User: What surface of the target, a response regulator receiver from Salinisphaera, does this minibinder cover?
Target sequence: MVLVDLEPWSVDRLDVALAEAGFQVLACVSEPSALFDRVIELEPDVVIASSNSARRDTLESLMHIGERYPKPMLMLSDAIDPDTVGDAAAAGISTYAVQGVSADMLRSLIEVTVGHFRAREQLQAELDSTRRQMSEREVITRAKCLLMERYGMTEANAYTTLRNMAMARRRRLIAVARWVLERGTV
Starting binder sequence: SEEYREVARRVLELFREYRRRGGSPEERATLALQAAQLASPDGPEGVRAYLDMSDEELERLLERAAQ

Predicted structure:
């Protein structure tokens, strides 16, 4: 895991707590601007940000990671502040917690962090799949409408025509629907 | 989702252990924050309300999220 600690004197204590919890610390990064490059280089399982989490350069670096190379990200702060919690969520932080929890709770929070990340990834994958299916359904609908208008087919017959074309050409239904729309004919 | 419910179950387990053993104020605040996050994944409003909830109310909230 990669540890980000913006208050250098805090780094030694957090990495000791992580080692006691049974984790390998791959790097401690004190400059947020270096964080993205270290994440790419080391490919950590979890990123932990500790210290004054209200700093904008930290949140910007975490957001950049979340956009380009999504990782489970845990933020530990010495204070709870609704604006900071909202900013962390917007940056793609998987979990927000208070500093000073026991080593046993820290281990469990890392597990919760990975769980939140996986749940978010699964939801995003389901949303992307749904959007693709809706887009494909629209293309197929347009192809059916073209066949209905041009050849006087019923909707059912237009669908059957597309499906028969797909079977005959050994292509997916969507590919045939696109071909029909591009040519304007069967 | 099942992944969401699994996270809720882990947080509920942590909260029950906290209630049993009596933890630090930092641990209580962290668990309340986890409950707030489960209740509103898009960024919880009213984080203070979760910090001020009774232990019974938080446990019931976590039990619902775990189902």
């Amino acid at each position: 895991m990669v540890l980000v600690d913006l208050e250098p004197w805090s780094v030694d204590r957090l990495d000791v707590a992580l080692a006691e919890a049974g984790f390998q610390v791959l790097a401690c990064v004190s400059e947020p601007s270096a964080l993205f490059d270290r994440v790419i280089e080391l490919e950590p399982d979890v990123v932990i940000a500790s210290s004054n989490s209200a700093r904008r350069d930290t949140l910007e670096s975490l957001m950049h990671i979340g956009e380009r190379y999504p990782k489970p990200m845990l933020m530990l702060s010495d204070a709870i502040d609704p604006d900071t919690v909202g900013d962390a969520a917007a940056a793609g932080i998987s979990t927000y917690a208070v500093q000073g929890v026991s080593a046993d709770m820290l281990r469990s929070l890392i597990e919760v962090t990975v769980g939140h990340f996986r749940a978010r990834e699964q939801l995003q994958a389901e949303l992307d799949s749904t959007r693709r299916q809706m887009s494909e359904r629209e293309v197929i609908t347009r192809a059916k409408c073209l066949l209905m208008e041009r050849y006087g087919m019923t909707e059912a017959n237009a669908y059957t025509t597309l499906r028969n074309m797909a079977m005959a050409r050994r292509r997916r239904l969507i590919a045939v629907a696109r071909w029909v729309l591009e040519r304007g004919t069967v | 989702s099942e992944e969401y419910r699994e996270v809720a179950r882990r947080v509920l387990e942590l909260f029950r252990e906290y209630r049993r053993r009596g933890g630090s104020p930092e641990e209580r605040a962290t668990l309340a924050l986890q409950a707030a996050q489960l209740a509103s994944p898009d960024g919880p409003e009213g984080v203070r309300a979760y910090l001020d909830m009774s232990d019974e109310e938080l446990e019931r909230l976590l039990e619902r999220a775990a189902q």

Model: It covers target helices bearing V85, M105, L109, V112 and H116, along with the strand from T95 to V98. The binder's first two helices make most of the contacts. Residues numbered 80 and above are the target's here, and lower numbers are the binder's. Every structure and effect on binding comes from a computational prediction, with nothing measured.

User: Each variant is compared with the best design so far, the parent sequence. Is L33->I enhancing, neutral or detrimental for affinity?

Model: Neutral, as predicted. In helix 2, leucine rests against target Y96. Isoleucine keeps that contact and adds V85, but the similar hydrophobic side chain brings no clear advantage, so L33 stays.

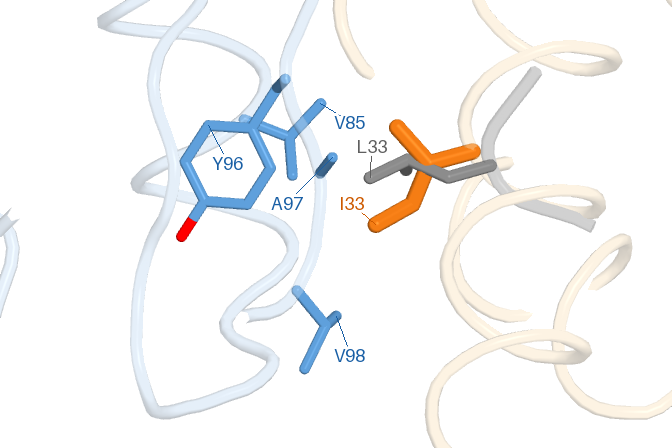
L33->I near target V85 and Y96, with the old side chain gray, the new one orange and target residues blue. Dashes in these pictures mark polar contacts in a single prediction; a bond that most other predictions lack is treated as absent in the text.

User: What verdict would you give Q37->F?

Model: Favourable; predicted binding goes up. This helix 2 glutamine hydrogen-bonds to the backbone of S94 and touches H116. Phenylalanine instead spreads across V85, A89, S94, T95 and Y96. Covering that largely nonpolar patch probably outweighs the lost hydrogen bond. F37 enters the parent sequence.

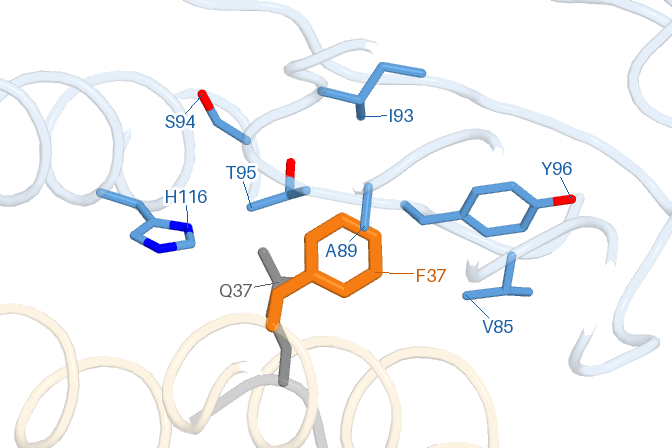
Q37->F with target V85, A89, S94, T95, Y96 and H116.

User: Which way does P44->L shift affinity?

Model: Neither way; modelled affinity is about unchanged. The loop proline lies against P82 and D83, whereas leucine meets V85 and A89. One set of contacts replaces another, and P44 stays.

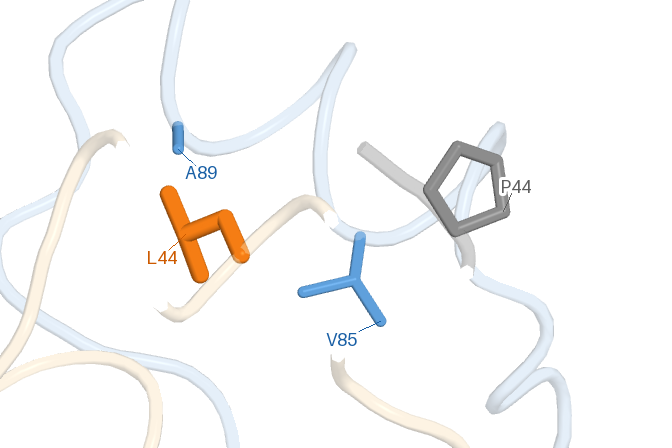
P44->L near target V85 and A89, with the old binder laid onto the new pose.

User: How would you classify R10->T, R21->F and E26->Y together?

Model: Detrimental, by prediction. In helix 1, T10 keeps V112 but loses arginine's hydrogen bond to S108 and salt bridge to E111, while F21 gives up a faint touch on M105. In helix 2, Y26 keeps V98 and adds G100. Binder L38 also loses H116. No single mutation can be blamed, and none is kept.

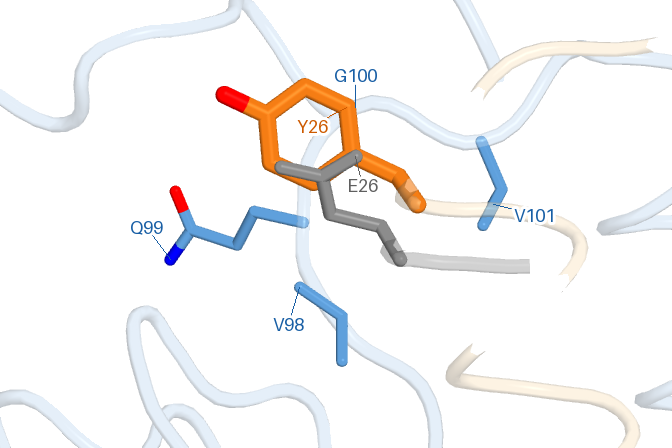
E26->Y beside target V98 and G100.

User: What is the verdict on L31->Q?

Model: Strongly unfavourable; expected binding falls a long way. Leucine in helix 2 sits against M105, while glutamine finds no stable contact with the target. A polar amide is probably a poor partner for that greasy methionine. L31 remains.

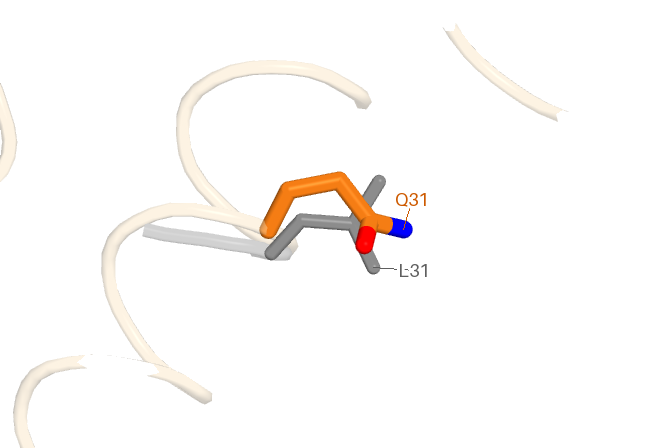
L31->Q, with the old binder laid onto the new pose and no target residue near enough to draw.

User: In which direction do E3->D, E27->V and R48->Y move affinity?

Model: Neither; the prediction is about level. D3 in helix 1 still meets A119 and Q122, and Y48 in helix 3 still meets P82. V27 in helix 2 keeps M105 but loses V101 and the hydrogen bonds to S102. Those bonds may be dispensable, though the mutations could offset one another. The parent sequence stands.

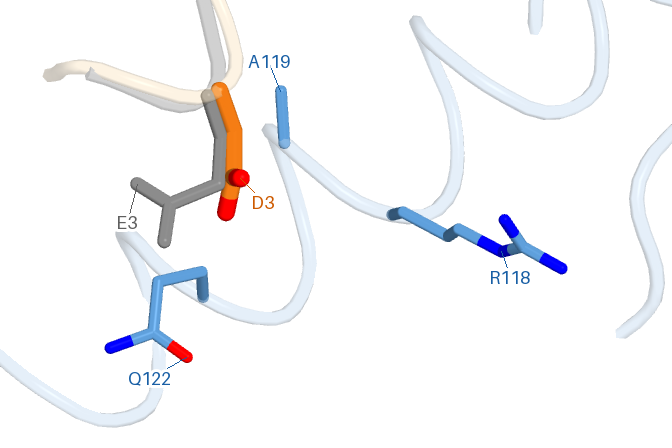
E3->D beside target R118, A119 and Q122.

User: Is V7->H enhancing, neutral or detrimental?

Model: Highly detrimental in the model. Valine in helix 1 fits against G115 and H116. Histidine keeps both and reaches V112, but binder R10 loses its hydrogen bond to S108, and L38 loses H116. Glycine lets a helix approach closely, so a larger, polar ring probably disturbs the fit. V7 stays.

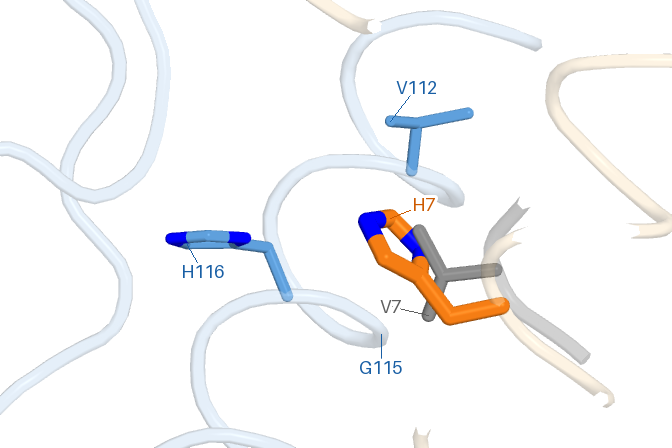
V7->H against target V112, G115 and H116.

User: How would you judge Y4->T?

Model: Favourable; computed binding rises. Tyrosine in helix 1 leans on A119, which threonine only grazes. Elsewhere, binder Q34 gains V112 while R10 loses it. Removing bulk may let the helices settle better, but the contacts offer no clear explanation. T4 is carried forward.

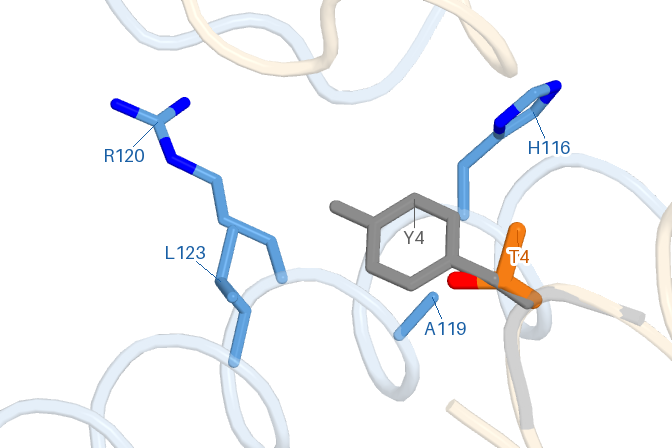
Y4->T near target H116, A119, R120 and L123.

User: Where do Y18->W, L33->I and G43->P take affinity?

Model: Its predicted level hardly moves. Position 18 in helix 1 has no lasting target contact with either ring. I33 touches V85 and Y96, as leucine now does, and P43 in the loop brushes G86 as well as A89. The interface changes little, and none is adopted.

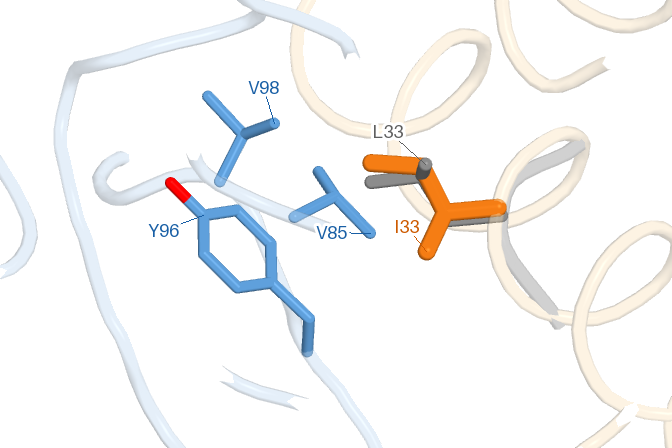
L33->I beside target V85, Y96 and V98.

User: How would you classify L33->R?

Model: Severely detrimental, according to the prediction. Leucine lies against V85 and Y96, but with arginine the model cannot place the binder reliably. Since isoleucine is tolerated, the likely problem is a long, charged side chain on a hydrophobic patch. L33 is retained.

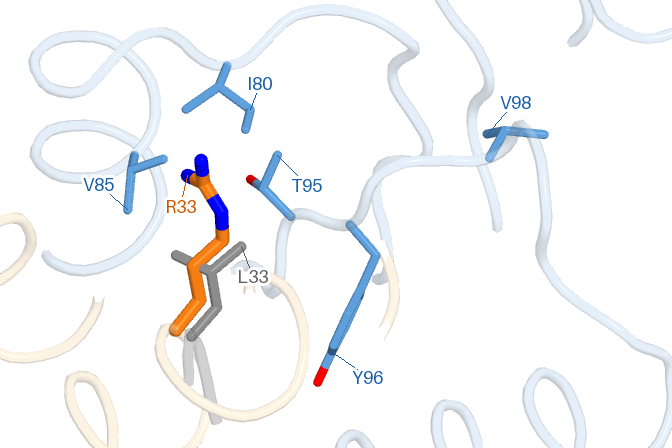
L33->R with target I80, V85, T95, Y96 and V98.

User: What verdict does E27->D get?

Model: Neutral; predicted binding is flat. The shorter aspartate keeps M105 and the hydrogen bond to the S102 backbone, but loses the other bond to S102. Its lost V101 contact passes to binder T30. As the valine variant also suggests, this position seems forgiving. E27 stays.

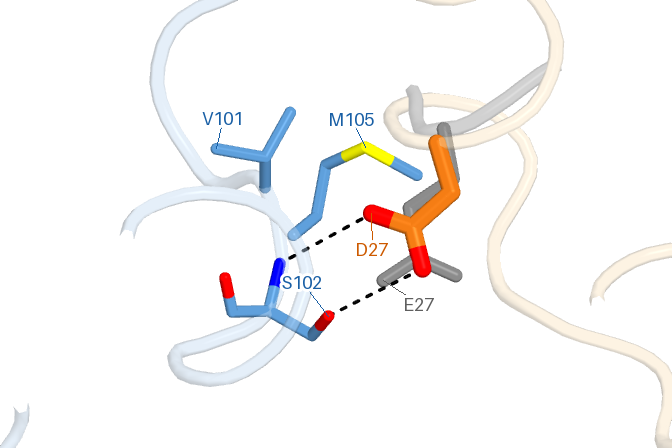
E27->D near target V101, S102 and M105.

User: Which way do R10->Y, L14->D and T30->I shift affinity?

Model: Sharply downward in the prediction, with no dependable binding arrangement. In the parent sequence, R10 bonds to S108 and E111, L14 in helix 1 rests on S108, and T30 in helix 2 touches A97 and L109 while hydrogen-bonding to the V98 backbone. Burying aspartate or losing threonine's hydroxyl could be costly, but the effects cannot be separated. All are dropped.

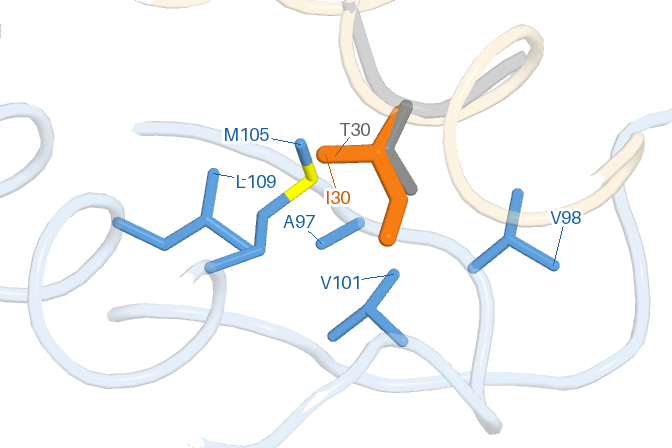
T30->I near target A97, V98 and L109, with the variant laid onto the earlier design's pose.

User: Is R10->M enhancing, neutral or detrimental?

Model: Neutral, as modelled. Methionine gives up the S108 hydrogen bond and E111 salt bridge, and lies along E111 and V112 instead. Nonpolar contact may compensate, so the charge appears unnecessary. R10 remains.

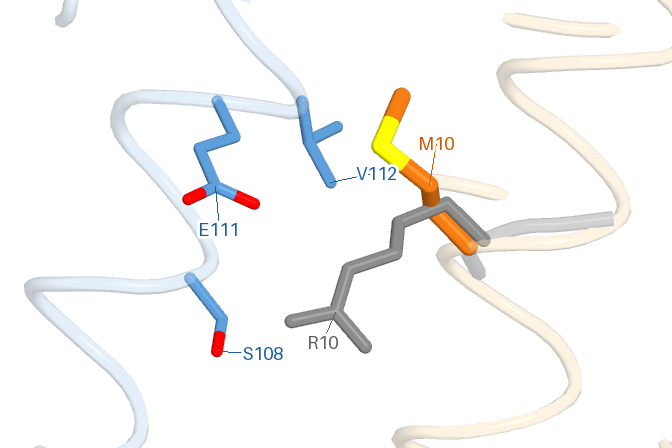
R10->M with target S108, E111 and V112.

User: What is your verdict on E2->Q?

Model: Neutral; expected binding holds steady. At the start of helix 1, either side chain only skims Q122, so removing the charge probably matters little. E2 stays.

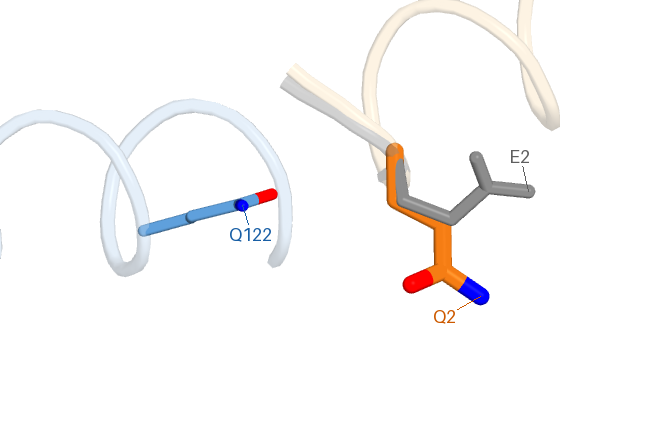
E2->Q near target Q122.

User: In which direction does Q34->L move affinity?

Model: Downward; predicted affinity drops. This helix 2 glutamine hydrogen-bonds to T95, H116 and the Y96 backbone, while touching L109 and V112. Leucine keeps contact with T95, L109 and V112 but cannot make those bonds. New hydrogen bonds from binder S40 to R120 and the F37 backbone to H116 apparently fail to compensate. Q34 is kept.

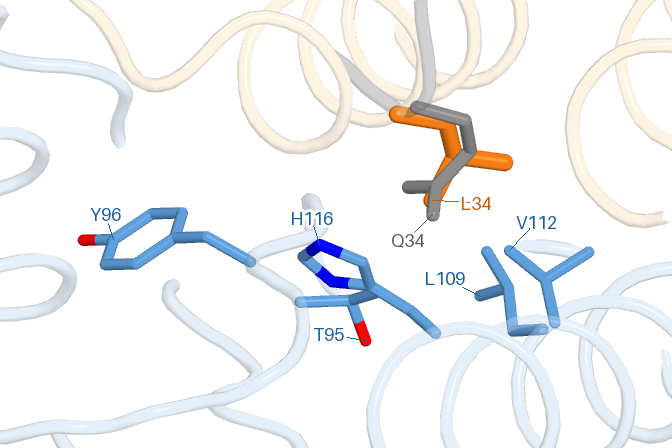
Q34->L among target T95, Y96, L109, V112 and H116.

User: How would you classify F37->L?

Model: Strongly detrimental, by prediction. Leucine holds on to V85 and T95 but loses A89, S94 and Y96, and binder Q34 loses V112. Given that glutamine also trails phenylalanine, the patch seems to need a broad ring as well as hydrophobicity. F37 remains.

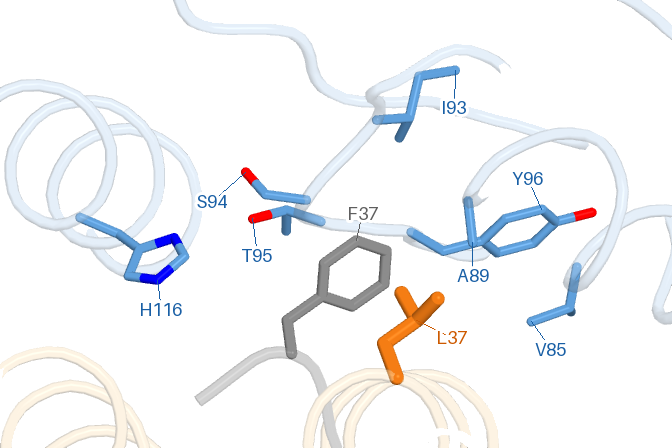
F37->L with target V85, A89, S94, T95 and Y96.

User: What verdict would you give E3->L, T30->S and P44->G?

Model: Favourable; modelled binding goes up. L3 meets R118, A119 and Q122 as glutamate does. S30 preserves threonine's contacts with A97 and L109 and its hydrogen bond to the V98 backbone. G44 sheds proline's faint contacts with V85 and A89. Binder L33 gains I80 and A97, perhaps reflecting a closer fit, but no mutation can be credited alone. All three join the parent sequence.

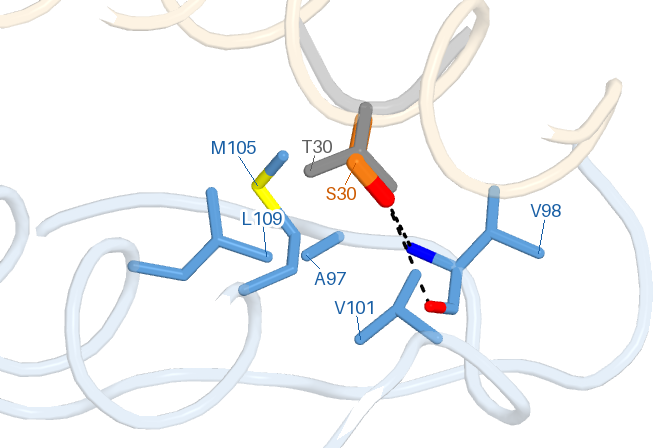
T30->S beside target A97, V98 and L109.

User: Which way does R10->F shift affinity?

Model: Neither way; computed affinity is much the same. Phenylalanine replaces the hydrogen bond and salt bridge with packing against S108, E111 and V112. As with methionine, a sizeable nonpolar side chain seems an even trade. R10 stays.

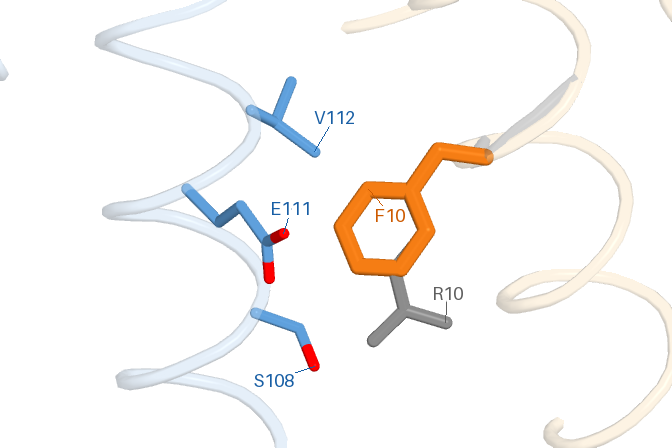
R10->F against target S108, E111 and V112.

User: Which design is best overall?

Model: The one carrying E3->L, Y4->T, T30->S, Q37->F and P44->G. It is predicted to bind far better than the starting design, with a confidently modelled interface.
Final binder sequence: SELTREVARRVLELFREYRRRGGSPEERASLALQAAFLASPDGGEGVRAYLDMSDEELERLLERAAQ

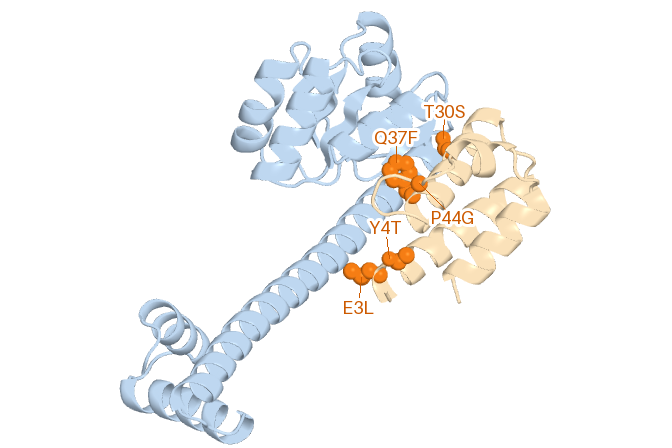
The final complex, with the target pale blue, the binder pale orange and side chains that differ from the start as orange spheres.

User: What does this target want from a binder?

Model: The predictions favour a mostly hydrophobic helix 2 with well-placed hydrogen bonds. It needs a broad aromatic side chain at 37 over target V85, A89 and Y96, leucine at 31 against M105, and leucine or isoleucine at 33 against V85 and Y96. Glutamine at 34 supplies hydrogen bonds to T95, H116 and the Y96 backbone. Serine or threonine at 30 bonds to the V98 backbone, though its contribution is never isolated.

In helix 1, the predictions favour compact valine at 7 opposite G115, and threonine over tyrosine at 4. Position 10 accepts arginine, methionine or phenylalanine, and positions 2, 27 and 44 also look tolerant. They argue against a polar residue at 31, a charge at 33, a bulky polar ring at 7, losing the amide at 34 and shrinking the side chain at 37.